The starting design is a 65-residue minibinder whose two helices lie against a DUF4157 domain-containing protein from the DPANN group.

Target: MKIKIRYNHWLPRLFKKNGITLYPYIFIRHSEPISFKKRITHHEWIHIIQIRKKGFFQFYFKWLIELLINILKYKNYNKAYKNISYEVEAYKNMFKIKIPKKLE

Starting design: DEKEKMKKMAKAFPTVKTVASEVIKDIKKKSEEDDENKEEKEEAIFSILEPLFIMQIGFDMILNQ

This is the structural model for those sequences.
Amino acid sequence: MKIKIRYNHWLPRLFKKNGITLYPYIFIRHSEPISFKKRITHHEWIHIIQIRKKGFFQFYFKWLIELLINILKYKNYNKAYKNISYEVEAYKNMFKIKIPKKLE
Amino acid sequence: DEKEKMKKMAKAFPTVKTVASEVIKDIKKKSEEDDENKEEKEEAIFSILEPLFIMQIGFDMILNQ
């Protein structure tokens, strides 16, 4: 399945995020490209890899369950988000991975 | 891709939506009582809604065929 990147998209704006993964799409809030390093796109590409390994539903279910548990555990919502296991992995590896540029 | 795992998640999804809705209501109540960290509270609400939206689309595509 081809992975598609869409820029200046309404979906990230709706959820107040810079990027959203909706397999097989990566949606970016900003117009093309606002960063030569493409950190947001790299982060969302890690989620594509995670979904391919774990499955669509298991990825999003675990992500949500952990967020809900973390909100109950932490007083800081940003900390709750950053301690989701899939997010920890994504932030750790987003600087180390290359996106296939030839795929649309 | 385990068929039983997907069936379990589909059965659990309404309950997860209910729990998420209650968490959202609690965040909104706290935001109305205190303007501190209003932006962060909104981000939390939308971070809950995003996977709910995505999973709902996924279940609709698979279960409605």

The first helix runs along the target from Phe57 and Phe61, past Leu68, to Tyr77. The second shares that largely hydrophobic face and also reaches target Phe15, Lys16 and Lys17. All structures here are model-generated, and their binding effects are predicted, not measured. Mutations are always in the binder, and each variant is built on and compared with the best design so far.

Q: Binder Ala12 grazes target Phe61, while Glu40 rests on target Tyr77 and hydrogen-bonds to the backbone there. Does Ala12Ser + Glu40Tyr sacrifice predicted binding strength?

A: No, predicted strength is about preserved, and the starting design stays. Ser12 remains marginal, and Tyr40 lies against target Asn76 and Tyr77, bonding to their backbone. One polar anchor seems to replace another.

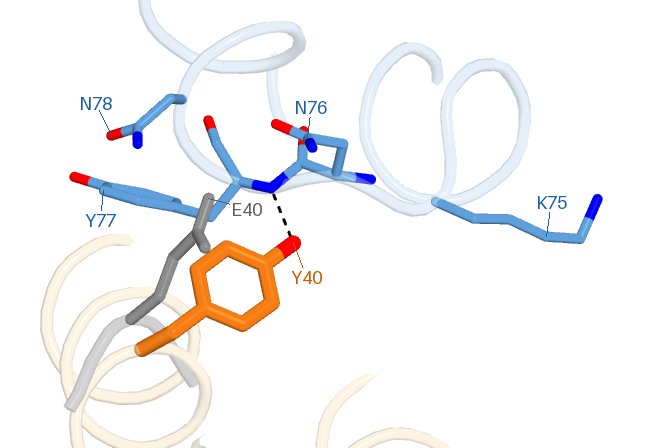
Glu40Tyr beside target Asn76, Tyr77 and Asn78, with the old side chain gray, the new one orange and target residues blue. The close-ups each come from a single predicted structure, whose polar contacts are dashed; only those that persist from model to model count as bonds in the text.

Q: Val23 touches target Leu68 and Ile71; Glu50 meets Phe15 and Ile20 and forms a salt bridge with Lys17. Evaluate Val23Ile + Glu50Met: better predicted binder, worse, or equivalent?

A: Better predicted binder, and both mutations carry forward. Ile23 extends to target Leu72, while Met50 gives up the salt bridge but adds Trp63. Extra hydrophobic contact probably outweighs the lost charge pair, though either mutation could be responsible.

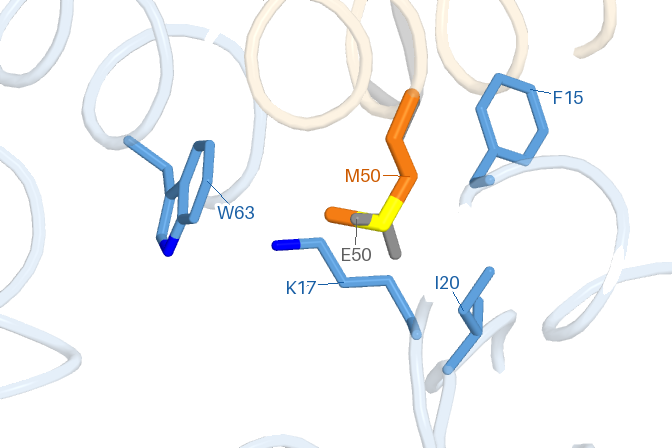
Glu50Met among target Phe15, Lys17, Ile20 and Trp63.

Q: Met9 lies against target Phe57, Gln58 and Phe61, and Glu40 bonds to the target's Asn78 backbone. Evaluate the effect of Met9Gln + Glu40Leu on predicted affinity.

A: Predicted affinity decreases, so the pair is dropped. Gln9 loses target Gln58, and Leu40 only brushes Tyr77. A polar amide may suit the aromatic patch poorly, and leucine's side chain cannot hydrogen-bond.

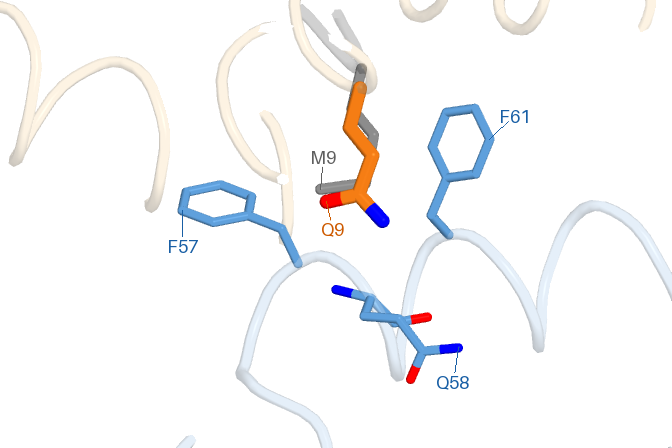
Met9Gln near target Phe57, Gln58 and Phe61.

Q: Phe46 rests on target Phe15 and Lys16, and Phe59 on target Phe57. Does Phe46Ile + Phe59Val sacrifice modelled binding strength?

A: Yes, modelled strength falls, and neither is kept. Ile46 retains its partners, but Val59 hardly reaches Phe57. Losing that ring-to-ring contact is a plausible cause.

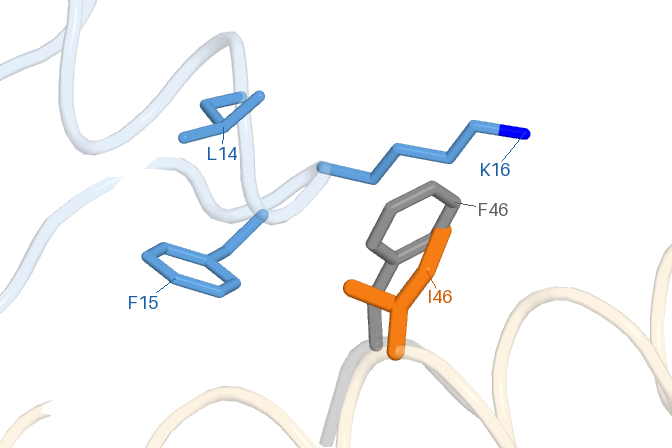
Phe46Ile beside target Leu14, Phe15 and Lys16.

Q: Ala20 touches target Leu68, Ile23 spans Leu68, Ile71 and Leu72, and Phe46 meets Phe15 and Lys16. Is Ala20Val + Ile23Gly + Phe46Tyr predicted to bind better, worse, or equivalently?

A: Far worse in the prediction, and it is discarded. Tyr46 keeps the same neighbours, but Gly23 loses its contacts, Val20 only skims Leu68, and binder Val16 and Ile27 loosen too. Glycine likely leaves a hydrophobic gap and may destabilize the helix.

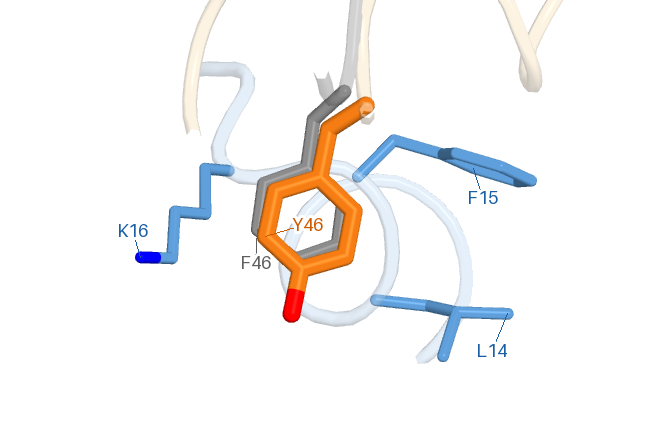
Phe46Tyr beside target Leu14, Phe15 and Lys16.

Q: Lys30 lightly touches target Tyr77, as Gly58 does target Phe56 and Phe57. How does Lys30Arg + Gly58Asp affect computed affinity?

A: Computed affinity decreases, so the best design so far stands. Arg30 stays peripheral, while Asp58 presses against Phe57, which loses binder Ile62. A carboxylate is probably costly to bury beside an aromatic ring.

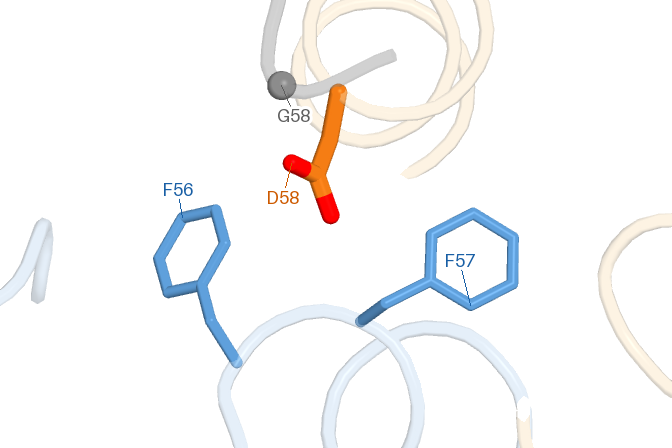
Gly58Asp next to target Phe56 and Phe57.

Q: Lys41 leans on target Tyr77, Ile48 on Leu68 and Ile71, and Phe53 on Phe15. Does Lys41Glu + Ile48Leu + Phe53Met sacrifice predicted strength?

A: Yes, predicted strength drops sharply, and the variant is set aside. Leu48 adds target Leu67, but Glu41 and Met53 both disengage, and Met50 loses target Lys17 and Trp63. Weaker coverage at both ends of the site may explain it.

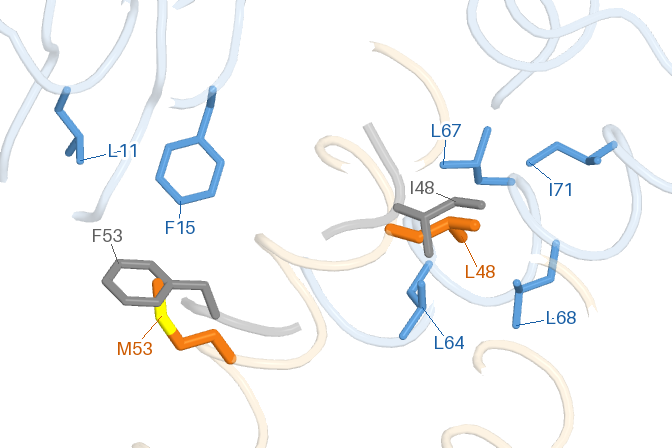
Ile48Leu and Phe53Met with target Phe15, Leu64, Leu67, Leu68 and Ile71.

Q: Glu2 has no lasting target contact, and Leu49 touches target Phe15. Evaluate Glu2Asp + Leu49Tyr: better, worse, or equivalent in the model?

A: Roughly equivalent in the model, so neither is adopted. Asp2 stays off the interface and Tyr49 still meets Phe15, suggesting that a ring can stand in for leucine here.

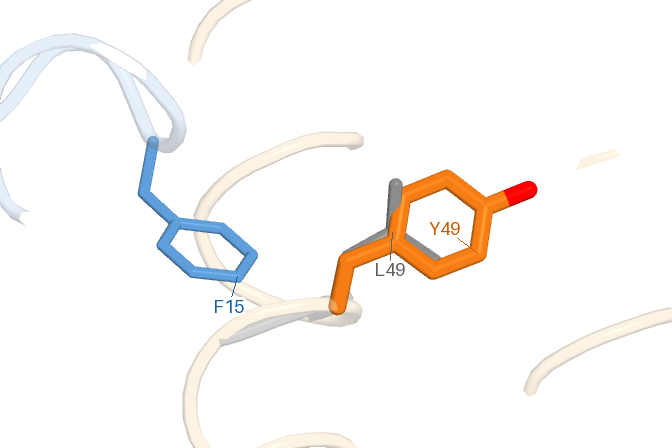
Leu49Tyr beside target Phe15.

Q: Ala20 sits against target Leu68, and Ile27 against target Tyr77. Evaluate the effect of Ala20Met + Ile27Val on expected affinity.

A: Expected affinity decreases greatly, and both are dropped. Met20 adds target Leu64, but Val27 scarcely reaches Tyr77, and binder Val16 and Ile23 shed contacts. Extra bulk at 20 may push the helix away while the shorter valine weakens its hold.

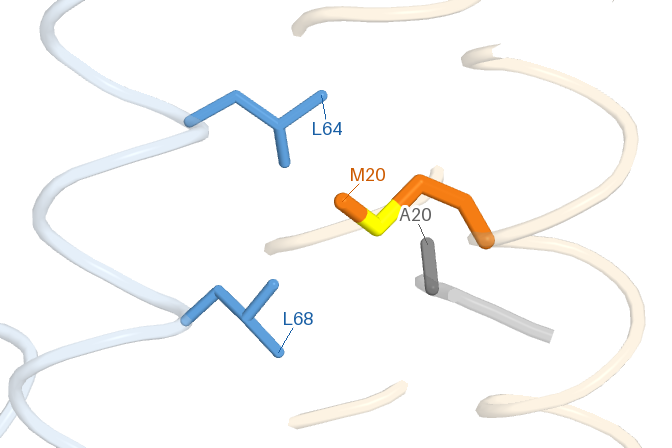
Ala20Met near target Leu64 and Leu68.

Q: Leu52 contacts target Leu64, and Gly58 skirts target Phe56 and Phe57. Does Leu52Thr + Gly58Asp sacrifice computed strength?

A: Yes, computed strength declines, and the pair is left behind. The smaller, more polar Thr52 only grazes Leu64. Asp58 meets both rings, and binder Phe59 loses Phe57. Aspartate again looks ill-suited here, although it is never tested alone.

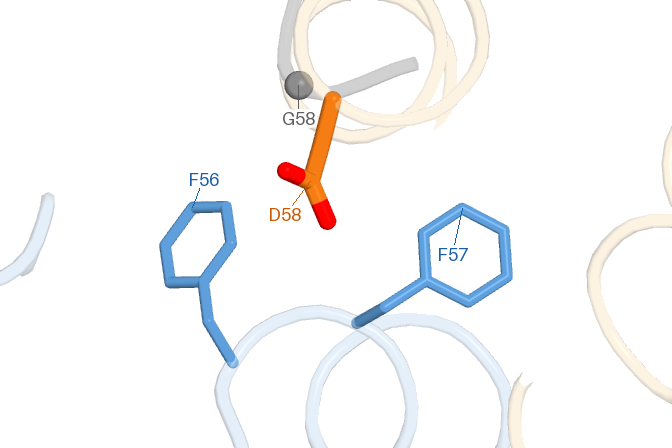
Gly58Asp with target Phe56 and Phe57.

Q: Glu40 engages target Tyr77 and Asn78, Ile48 touches Leu68 and Ile71, and Ile54 meets Leu22, Phe56 and Tyr60. Is Glu40Ser + Ile48Phe + Ile54Leu a better, worse, or equivalent predicted binder?

A: A far worse predicted binder, and it is discarded. The model cannot place it reliably, so no contacts explain the result. Crowding by the ring at 48 is one possibility.

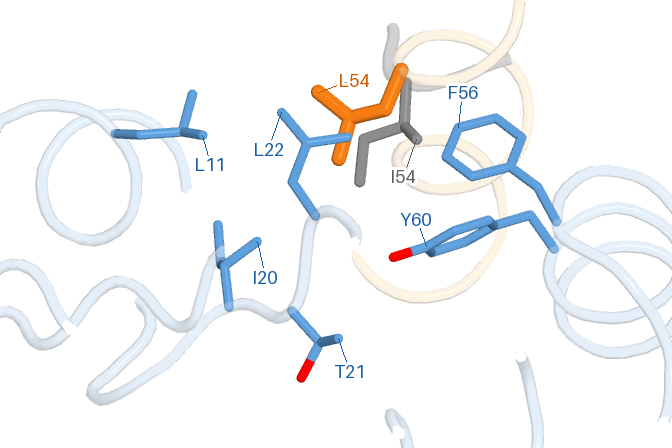
Ile54Leu laid onto the earlier design's pose, near target Leu22, Phe56 and Tyr60.

Q: Leu49 and Phe53 both rest on target Phe15. What does Leu49Asp + Phe53Trp do to modelled affinity?

A: Modelled affinity decreases steeply, and neither mutation survives. Again no dependable binding arrangement emerges. A charge and a larger ring beside Phe15 could each be disruptive, but that is conjecture.

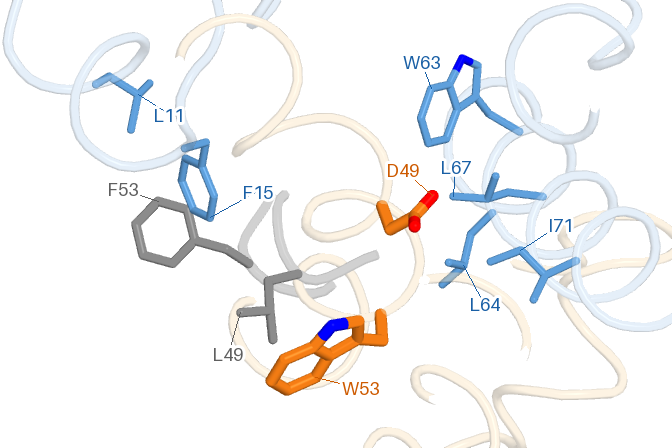
Leu49Asp and Phe53Trp laid onto the earlier design's pose, with target Phe15, Trp63 and Leu64.

Q: Phe46 touches target Phe15 and Lys16, while Met61 makes no consistent target contact. Does Phe46Gln + Met61Arg sacrifice predicted strength?

A: No, predicted strength improves, and both join the best design so far. Gln46 keeps the same partners, Arg61 stays free, and binder Glu43 now meets Lys16. Position 46 apparently needs no ring, and arginine may suit an exposed spot better than methionine.

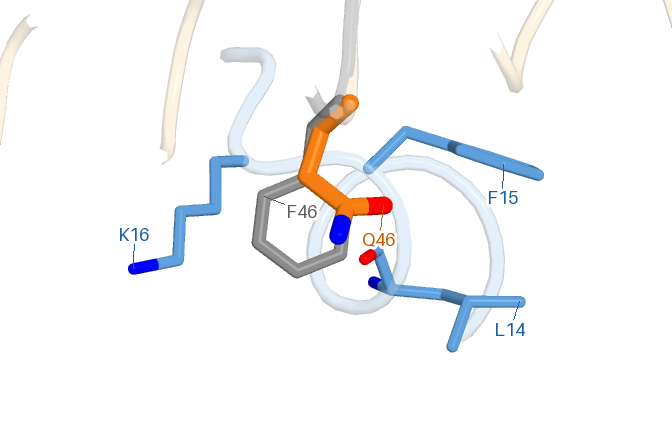
Phe46Gln beside target Leu14, Phe15 and Lys16.

Q: Met9 covers target Phe57, Gln58 and Phe61, and Ile27 touches target Tyr77. Evaluate Met9Lys + Ile27Val: better, worse, or equivalent as modelled?

A: Much worse as modelled, so both are dropped. Lys9 loses Gln58 and brings a charge near the rings, while Val27 lets go of Tyr77. This echoes the earlier changes at both positions, suggesting that each prefers its original hydrophobic side chain.

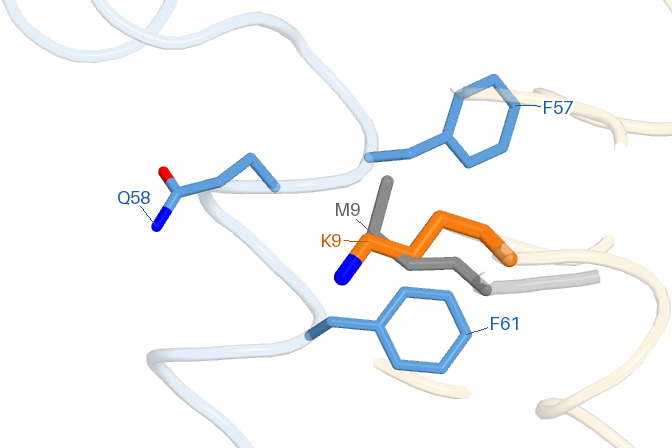
Met9Lys near target Phe57, Gln58 and Phe61.

Q: Lys7 and Pro14 lie off the interface, and Ile54 touches target Leu22, Phe56 and Tyr60. Evaluate the effect of Lys7Glu + Pro14Leu + Ile54Ala on predicted affinity.

A: Predicted affinity increases, and all three carry forward. Glu7 and Leu14 remain off the target, and Ala54 keeps only Tyr60. Binder Phe53 gains target Leu22, Ile48 gains Leu64 and Ser47 gains Tyr81, though Met6 and Leu49 lose contact. The smaller alanine may let the second helix settle closer, or removing proline may steady the first.

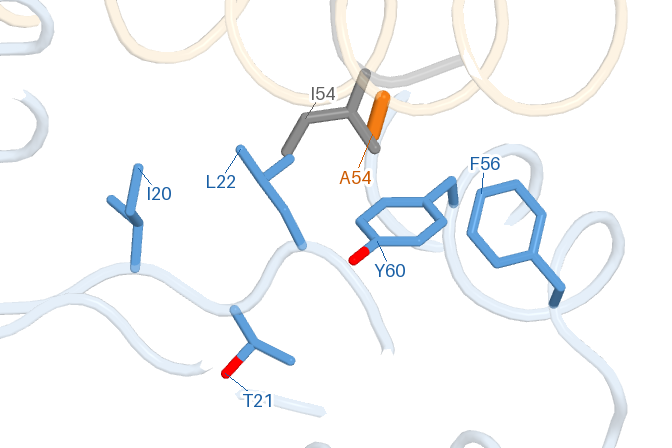
Ile54Ala near target Leu22, Phe56 and Tyr60.

Q: Val19 brushes target Leu68, Gln46 meets Phe15 and Lys16, and Pro51 nestles against Tyr60, Trp63 and Leu64. Does Val19Ile + Gln46Met + Pro51Ala sacrifice computed strength?

A: No, computed strength is roughly preserved, and the best design so far stays. Ile19 remains marginal, Met46 keeps the same partners, and Ala51 loses Tyr60. Gains nearby, including binder Ser47 against target Trp63, may offset the losses.

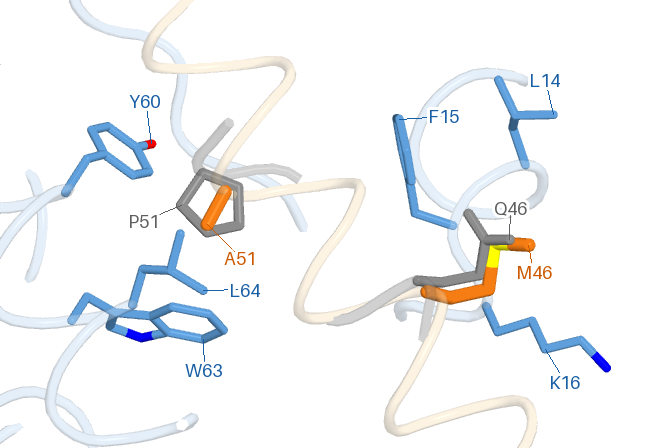
Pro51Ala and Gln46Met with target Phe15, Lys16, Tyr60, Trp63 and Leu64.

The overall best design carries Lys7Glu + Pro14Leu + Val23Ile + Phe46Gln + Glu50Met + Ile54Ala + Met61Arg. It is predicted to bind far better than the start, with a confidently modelled interface in which Arg61 now hydrogen-bonds to the backbone of target Tyr23.

Final design: DEKEKMEKMAKAFLTVKTVASEIIKDIKKKSEEDDENKEEKEEAIQSILMPLFAMQIGFDRILNQ

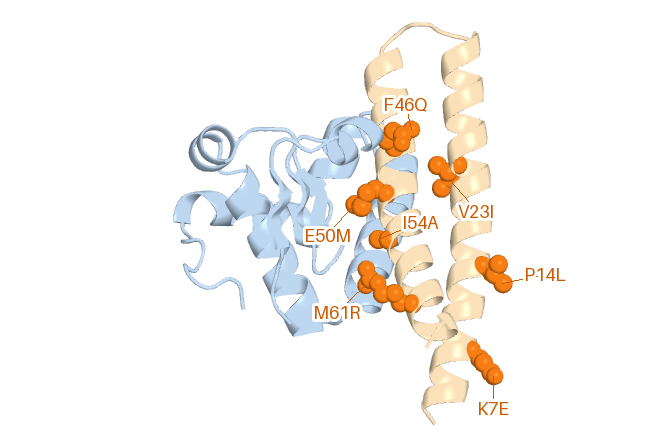
The final complex, with the target pale blue, the binder pale orange and side chains that differ from the start as orange spheres.

Because the mutations come in groups, each position's lesson is an inference. The predictions favor continuous hydrophobic cover of the target's helical face: binder Met9, Phe13 and Phe59 against Phe57 and Phe61; Val16, Ile23, Ile48 and Leu52 along Leu64, Leu68 and Ile71; and Ile27 and Lys41 against Tyr77. Target Phe15 is well served by Met50 and Phe53.

The predictions also favor small side chains at binder positions 20, 54 and 58, and flexible glutamine or methionine at 46, near the binder glutamates that flank target Lys16. They disfavor polar or charged replacements at 9 and 52, aspartate at 49 or 58, larger rings at 48 or 53, and trimming the hydrophobic side chains at 23, 27 or 59.